The target is an Hpt (histidine phosphotransfer) domain-containing protein from Sneathiella. Its binding site is mostly helical, with hydrophobic side chains lying among polar and charged ones.

Target sequence: MSENDHVPLGDIAFLDHIATNASPAAARALLESVPGAIFEELEKISNALVAKDSVALKSACHSLRGACYSIQATRLAETARQMEEIATDLTLAQDYLDYLQNVGAETVDWWTEFLDGGRYLEASEP

Starting 94-residue minibinder: SRRRRFLERLRRKFRGKIREARSPEDYRRYRREFRREVDENDDFSPEEKEFLKKLANFMFFFLNFGLGNPLEILEFFFDFFLNPADQGFSRFLR

Computed backbone of the complex, before any changes:
């Protein structure tokens, strides 16, 4: 049973450091572009499954994994890694897609809440 | 300082590389090169190196996805690296 609840959605302290110590407008403009990039990568995965293209699927999962690790979106990165490992089994990959999309949505929600200012305060105070 | 000179050298090197970039694969290669340069440097602690590499990962994420002007992205992150007066990370660059 693959569950990634123990893996963080992101690194709130690192994002807070970026948002408070750089040009605020420039930092927020860059950080606001992240949800779109995540959705674009998730769409590539969905499209690869529709096309029944294991090679494209594996490539798209690998790309999402790398992108998510680069921004410390560790839960989505690990979820993408798990899907990458099963990408040659399209039936299993199709069954896993709902979970991947749910973790993706959680990651974007978490990111958006941080940008709205309330979420990062909650994450830094246990 | 040696740390500041190192970061300024990286800035110039990767500014040149970014101007020549043709594809996301170039940025992935540049990211690996950048991280190697950090790892091979003798003037930063392991903790400081990990922080520099996290920032580099962030910078190359935006470059790889084309999420802004490449040179402005580079300058944004290098201004962050090199601003000595304001961030906890920047204080050890003295």

The binder's helix 3 lays F58, F61 and F62 against a hydrophobic surface that includes target F14, L30, V34 and I71. Its helix 4 brings F76 to target A26, A27 and L30, and F80 to target H17, I18 and N21. All structures and binding outcomes here are computational estimates, with none measured. Each mutant is made from and compared with the best design so far, called the parent.

## Polar groups in helix 3

What do N57H, F58N and F61E do to the binder? Predicted binding is sharply reduced, and no reliable pose emerges. In the parent, N57 touches target S70, while the two rings cover target I71 and its hydrophobic neighbours. An amide and an acid probably suit that surface poorly, though the mutations cannot be judged separately.

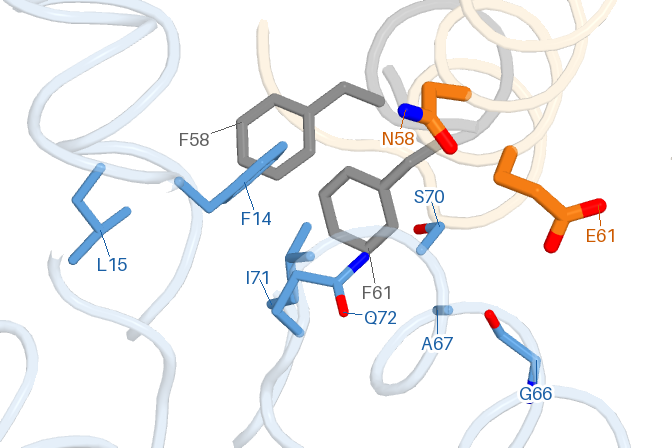
F58N and F61E near target F14, A67 and I71, with old side chains gray, new ones orange and target residues blue. Only one of the repeated predictions is pictured each time, with dashes for its possible hydrogen bonds; some don't hold up in repeat predictions, and the text doesn't count them.

## Histidine, methionine and serine

How does the binder fare with F62H, F76M and D86S? Predicted binding is reduced. H62 hydrogen-bonds to target S33 and the L30 backbone but leaves V34, and M76 keeps target A26 while losing A27 and L30. S86 adds a hydrogen bond to the target's N21 backbone. The polar gains apparently fail to repay the lost packing.

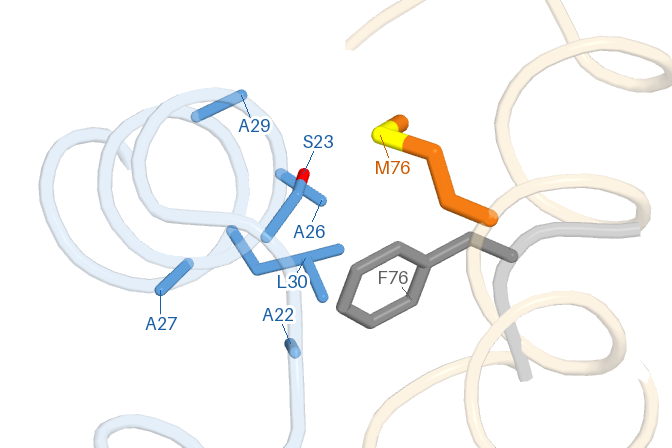
F76M beside target A26, A27 and L30.

## Two phenylalanines near target H17

What follows from F80V with F92Y? Predicted binding is improved, and this mutant becomes the parent. V80 only grazes the target residues that F80 pressed against, but Y92, in a loop previously out of steady contact, settles on target A13 and H17. Binder N83 also gains a hydrogen bond to the target's N21 backbone. A smaller residue at 80 may let its neighbours approach, though either mutation could be responsible.

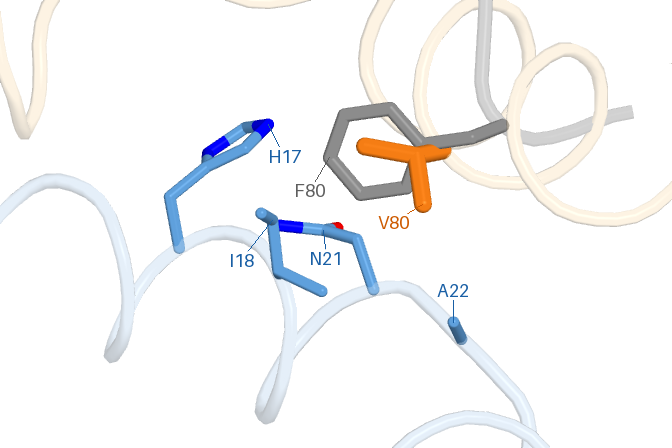
F80V beside target H17, I18, N21 and A22.

## Positions 54 and 57

Is the pair K54Q and N57Y advantageous? It is predicted to be highly damaging. Neutral Q54 keeps target F14 but gives up lysine's salt bridge to D11 and its contact with Q72. Y57 touches target S70 just as asparagine did, so its bulk buys no new partner. Binder N83's hydrogen bond disappears too.

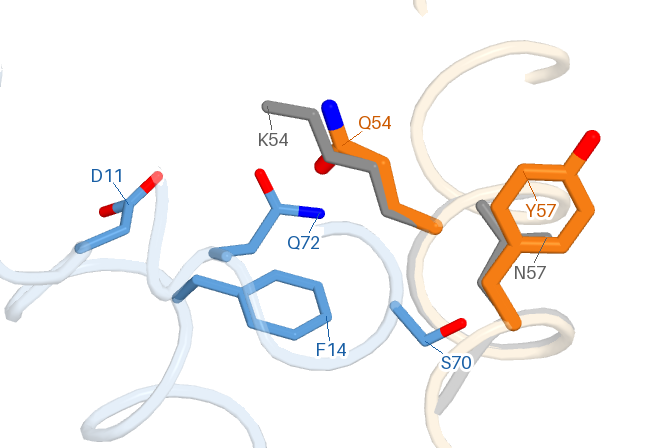
K54Q and N57Y with target D11, F14, S70 and Q72.

## Methionine and larger rings

What happens with F51M, F62Y and F76W? Predicted binding is greatly reduced. M51 keeps target H17 but loses F14, and Y62 exchanges packing on target V34 for the hydrogen bonds histidine made. W76, although larger, lets go of target I18, A26 and A27. Each gives up hydrophobic contact, a plausible shared cause.

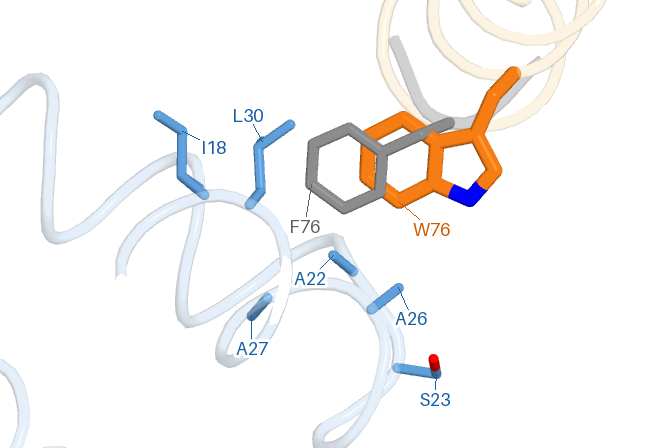
F76W among target I18, A22, A26, A27 and L30.

## Hydroxyls along helix 3

Can the binder accommodate L55S, F58Y and F61Y? The combination is predicted to be tolerated, with no clear gain, so the parent stays. S55 loses target I18 and only brushes F14. Y58 loses target I18, L31 and W111, but holds F14, L15 and I71 and hydrogen-bonds to the I71 backbone. Y61 remains on target A67 and I71. Keeping both rings may be what preserves the fit.

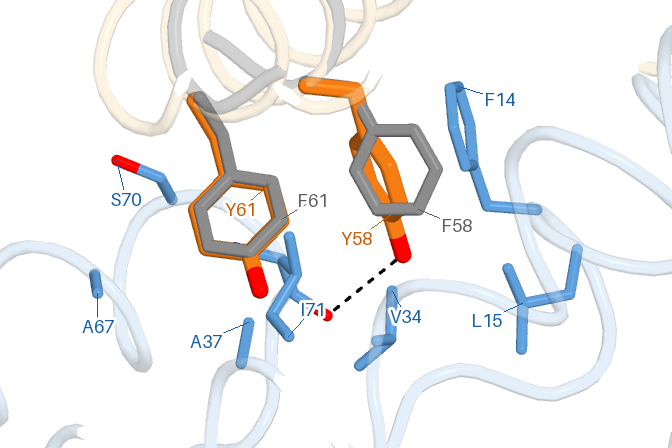
F58Y and F61Y facing target F14, L15, A67 and I71.

## Leucine, isoleucine and tyrosine

Where do F61L, L67I and F77Y lead? Predicted binding falls steeply, leaving no dependable pose. In the parent, F61 rests on target A67 and I71, binder L67 on target S33, and F77 on target L30. Leucine may be a poor substitute for a flat ring at 61, but without a pose the cause remains open.

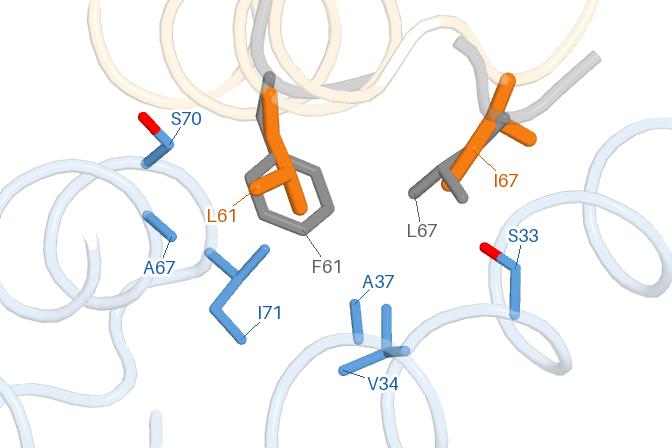
F61L and L67I near target S33, A67 and I71.

## Around target H17 and N21

What comes of F51Y, F81M and P84I? The set is predicted to be advantageous and is carried forward as the new parent. Y51 keeps its packing on target F14 and H17 and adds a hydrogen bond to H17. I84 packs against target N21, which proline hardly reached, and binder Q87 gains a hydrogen bond there. Replacing proline may also steady helix 4. Position 81 makes no lasting target contact before or after.

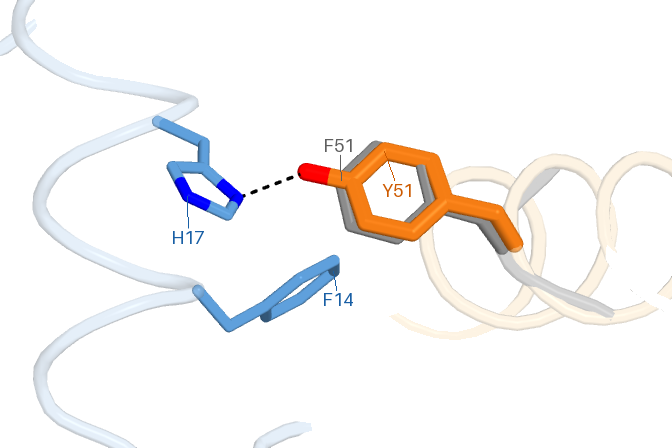
F51Y against target F14 and H17.

## Redistributing bulk

How do L55A, F58V and V80F perform together? Predicted binding is much reduced. A55 scarcely reaches target F14, and V58 keeps F14 alone, abandoning L15, I18, L31, I71 and W111. F80 adds target F14 and H17 but evidently cannot compensate. Since serine at 55 appeared in a tolerated mutant, the missing ring at 58 is a likelier culprit than A55.

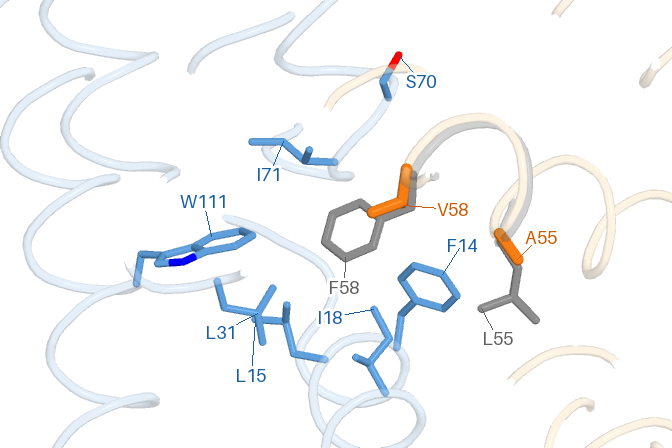
F58V and L55A near target F14, L15, I18, I71 and W111.

## Moving a hydroxyl

Does Y51F with F76Y make a difference? Predicted binding is essentially unchanged, and the parent is kept. F51 loses the hydrogen bond to target H17, while Y76 retains all of phenylalanine's packing and bonds to the target's I18 backbone. These effects may cancel. Binder K54's salt bridge to target D11 also vanishes, suggesting that it is dispensable here.

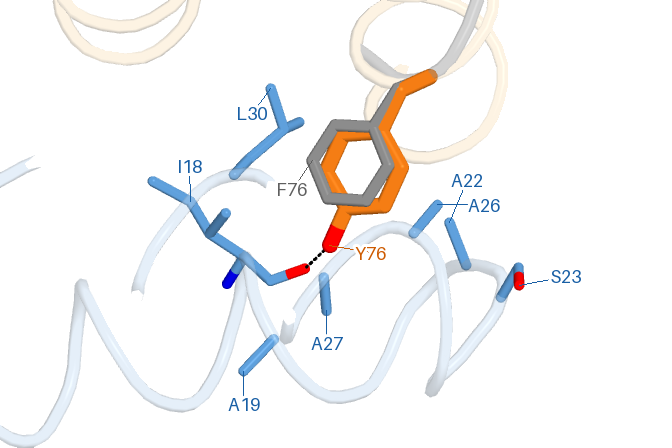
F76Y beside target I18, A22, A26, A27 and L30.

## Neighbours at 61 and 62

What is the effect of F61M and F62W? They are predicted to be severely damaging. M61 leaves target V34, A67 and I71 for G66 and S70. W62 leaves target L30, keeps V34, reaches A37 and I71, and hydrogen-bonds to S33. Binder F58 loses target L15 as well, so the central rings' close fit appears disturbed despite the new contacts.

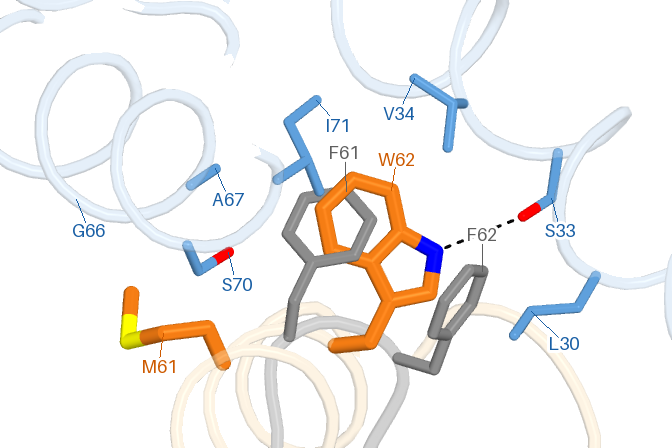
F61M and F62W among target L30, S33, V34, S70 and I71.

## Near the binder's C-terminus

How does the design respond to Q87A and Y92T? Predicted binding stays about level, and the parent remains. Both positions lose their hydrogen bonds to target N21, and T92 only skims target H17, which binder I84 now contacts. These peripheral bonds seem to add little, perhaps because water satisfies the same groups.

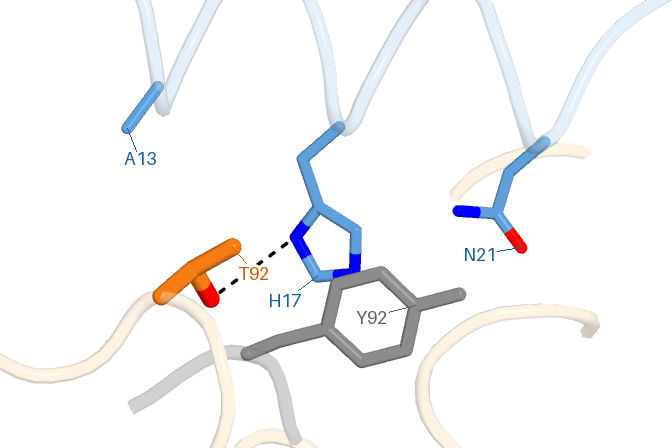
Y92T near target A13, H17 and N21.

## One smaller, one larger

What about F65T combined with F76W? Predicted binding is strongly reduced. F65 lay against target E41 and A67, whereas the short threonine holds no steady contact. W76 keeps most of its target partners but again loses A26. Both mutants carrying W76 fare badly, though neither isolates it, and the uncovered patch at 65 may matter as much.

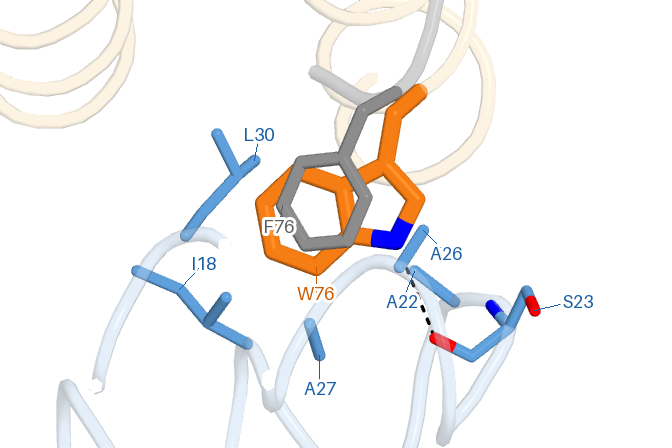
F76W next to target I18, A22, A26, A27 and L30.

## Nonpolar exchanges by target N21

Do V80L, I84A and Y92F shift the balance? They are predicted to be tolerated, without displacing the parent. L80 keeps target I18 and N21 and adds A22, while A84 loses contact. F92 packs on target H17 and N21 without tyrosine's hydrogen bond. Binder K54 again loses its salt bridge with no evident net cost.

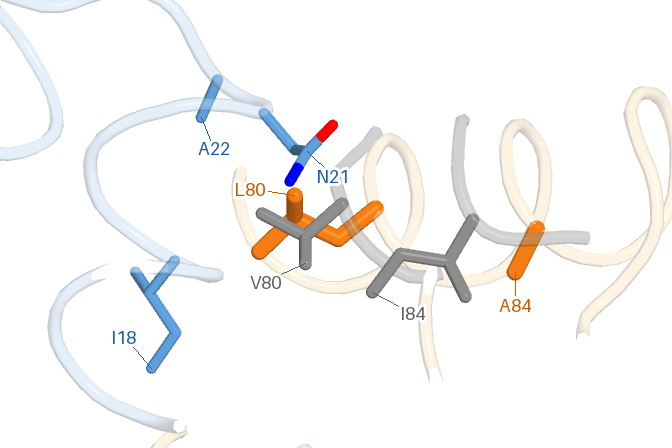
V80L and I84A beside target I18, N21 and A22.

## Across helices 3 and 4

What results from K54L, F61V and V80Q? Predicted binding is drastically reduced, and no pose can be trusted. The mutations remove the charge facing target D11, shrink the ring covering target V34, A67 and I71, and put an amide beside target I18. Every mutant lacking a ring at 61 has fared badly, which makes F61V a reasonable suspect.

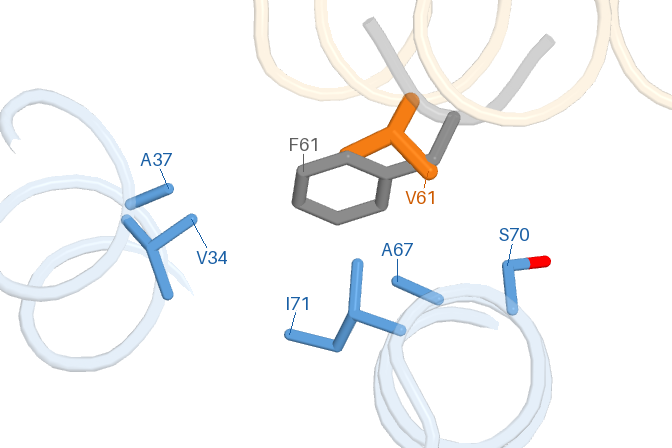
F61V opposite target V34, A67 and I71.

## Asparagine and tyrosine in helix 4

How do V80N and Q87Y turn out? The pair is predicted to be damaging. N80 hydrogen-bonds to target N21 but loses I18, and the bonds from binder positions 87 and 92 to N21 disappear. Those same bonds were lost harmlessly with Q87A and Y92T, so weaker packing on target I18 seems the better explanation.

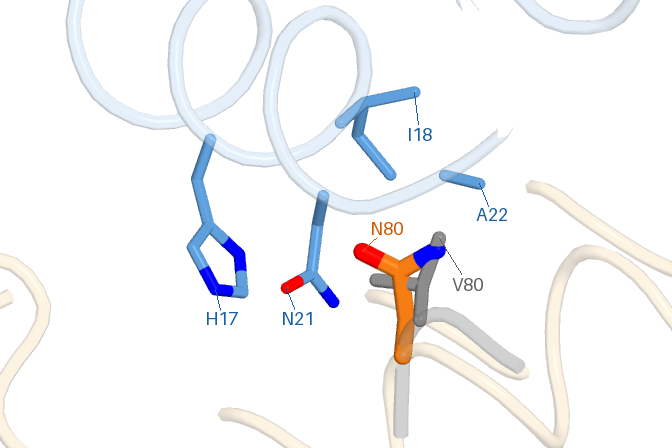
V80N near target H17, I18, N21 and A22.

## Shorter side chains

What do N57G and I84V bring? Predicted binding is reduced. G57 nearly loses target S70, V84 nearly loses target N21, and binder Q87's hydrogen bond goes, although binder F58 gains a backbone bond to target S70. Alanine at 84 appeared in a tolerated mutant, so suspicion falls on glycine, which tends to destabilize helices.

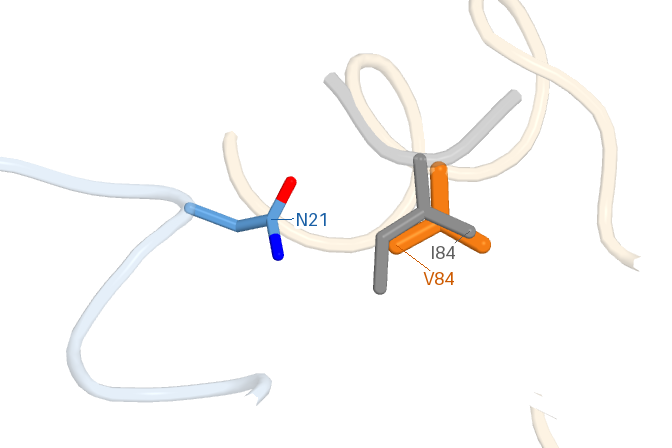
I84V beside target N21.

## The resulting design

The best design overall carries F80V and F92Y together with F51Y, F81M and P84I. Its predicted binding is greatly improved over the start, and its interface is modelled with confidence.

Final sequence: SRRRRFLERLRRKFRGKIREARSPEDYRRYRREFRREVDENDDFSPEEKEYLKKLANFMFFFLNFGLGNPLEILEFFFDVMLNIADQGFSRYLR

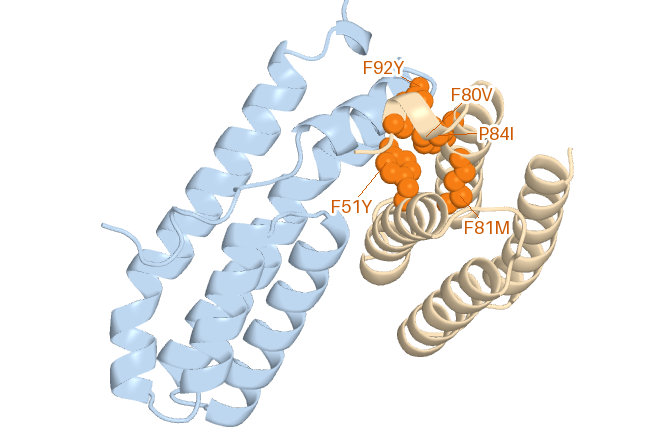
The whole final complex, with the target pale blue, the binder pale orange and side chains that differ from the start as orange spheres.

## What the target asks of a binder

The predictions favor an aromatic core, though mutations always came in groups and individual roles are inferred. Binder positions 58 and 61 do best with phenylalanine or tyrosine over target F14, L15, A67 and I71. Phenylalanine suits 62, against target L30 and V34, and 65, against target E41 and A67. Either phenylalanine or tyrosine serves at 76, across target I18, A26, A27 and L30, and at 51, on target F14 and H17.

At the edge, the predictions favor valine or leucine at binder position 80, touching target I18. They also support keeping K54 and N57, although the salt bridge to target D11 is not always needed. Positions 55, 84, 87 and 92 are more forgiving.

The changes to avoid are non-aromatic residues at 58 or 61, tryptophan at 62 or 76, amides at 80 and probably glycine at 57. Across this site, a new hydrogen bond seldom appears to make up for lost hydrophobic packing.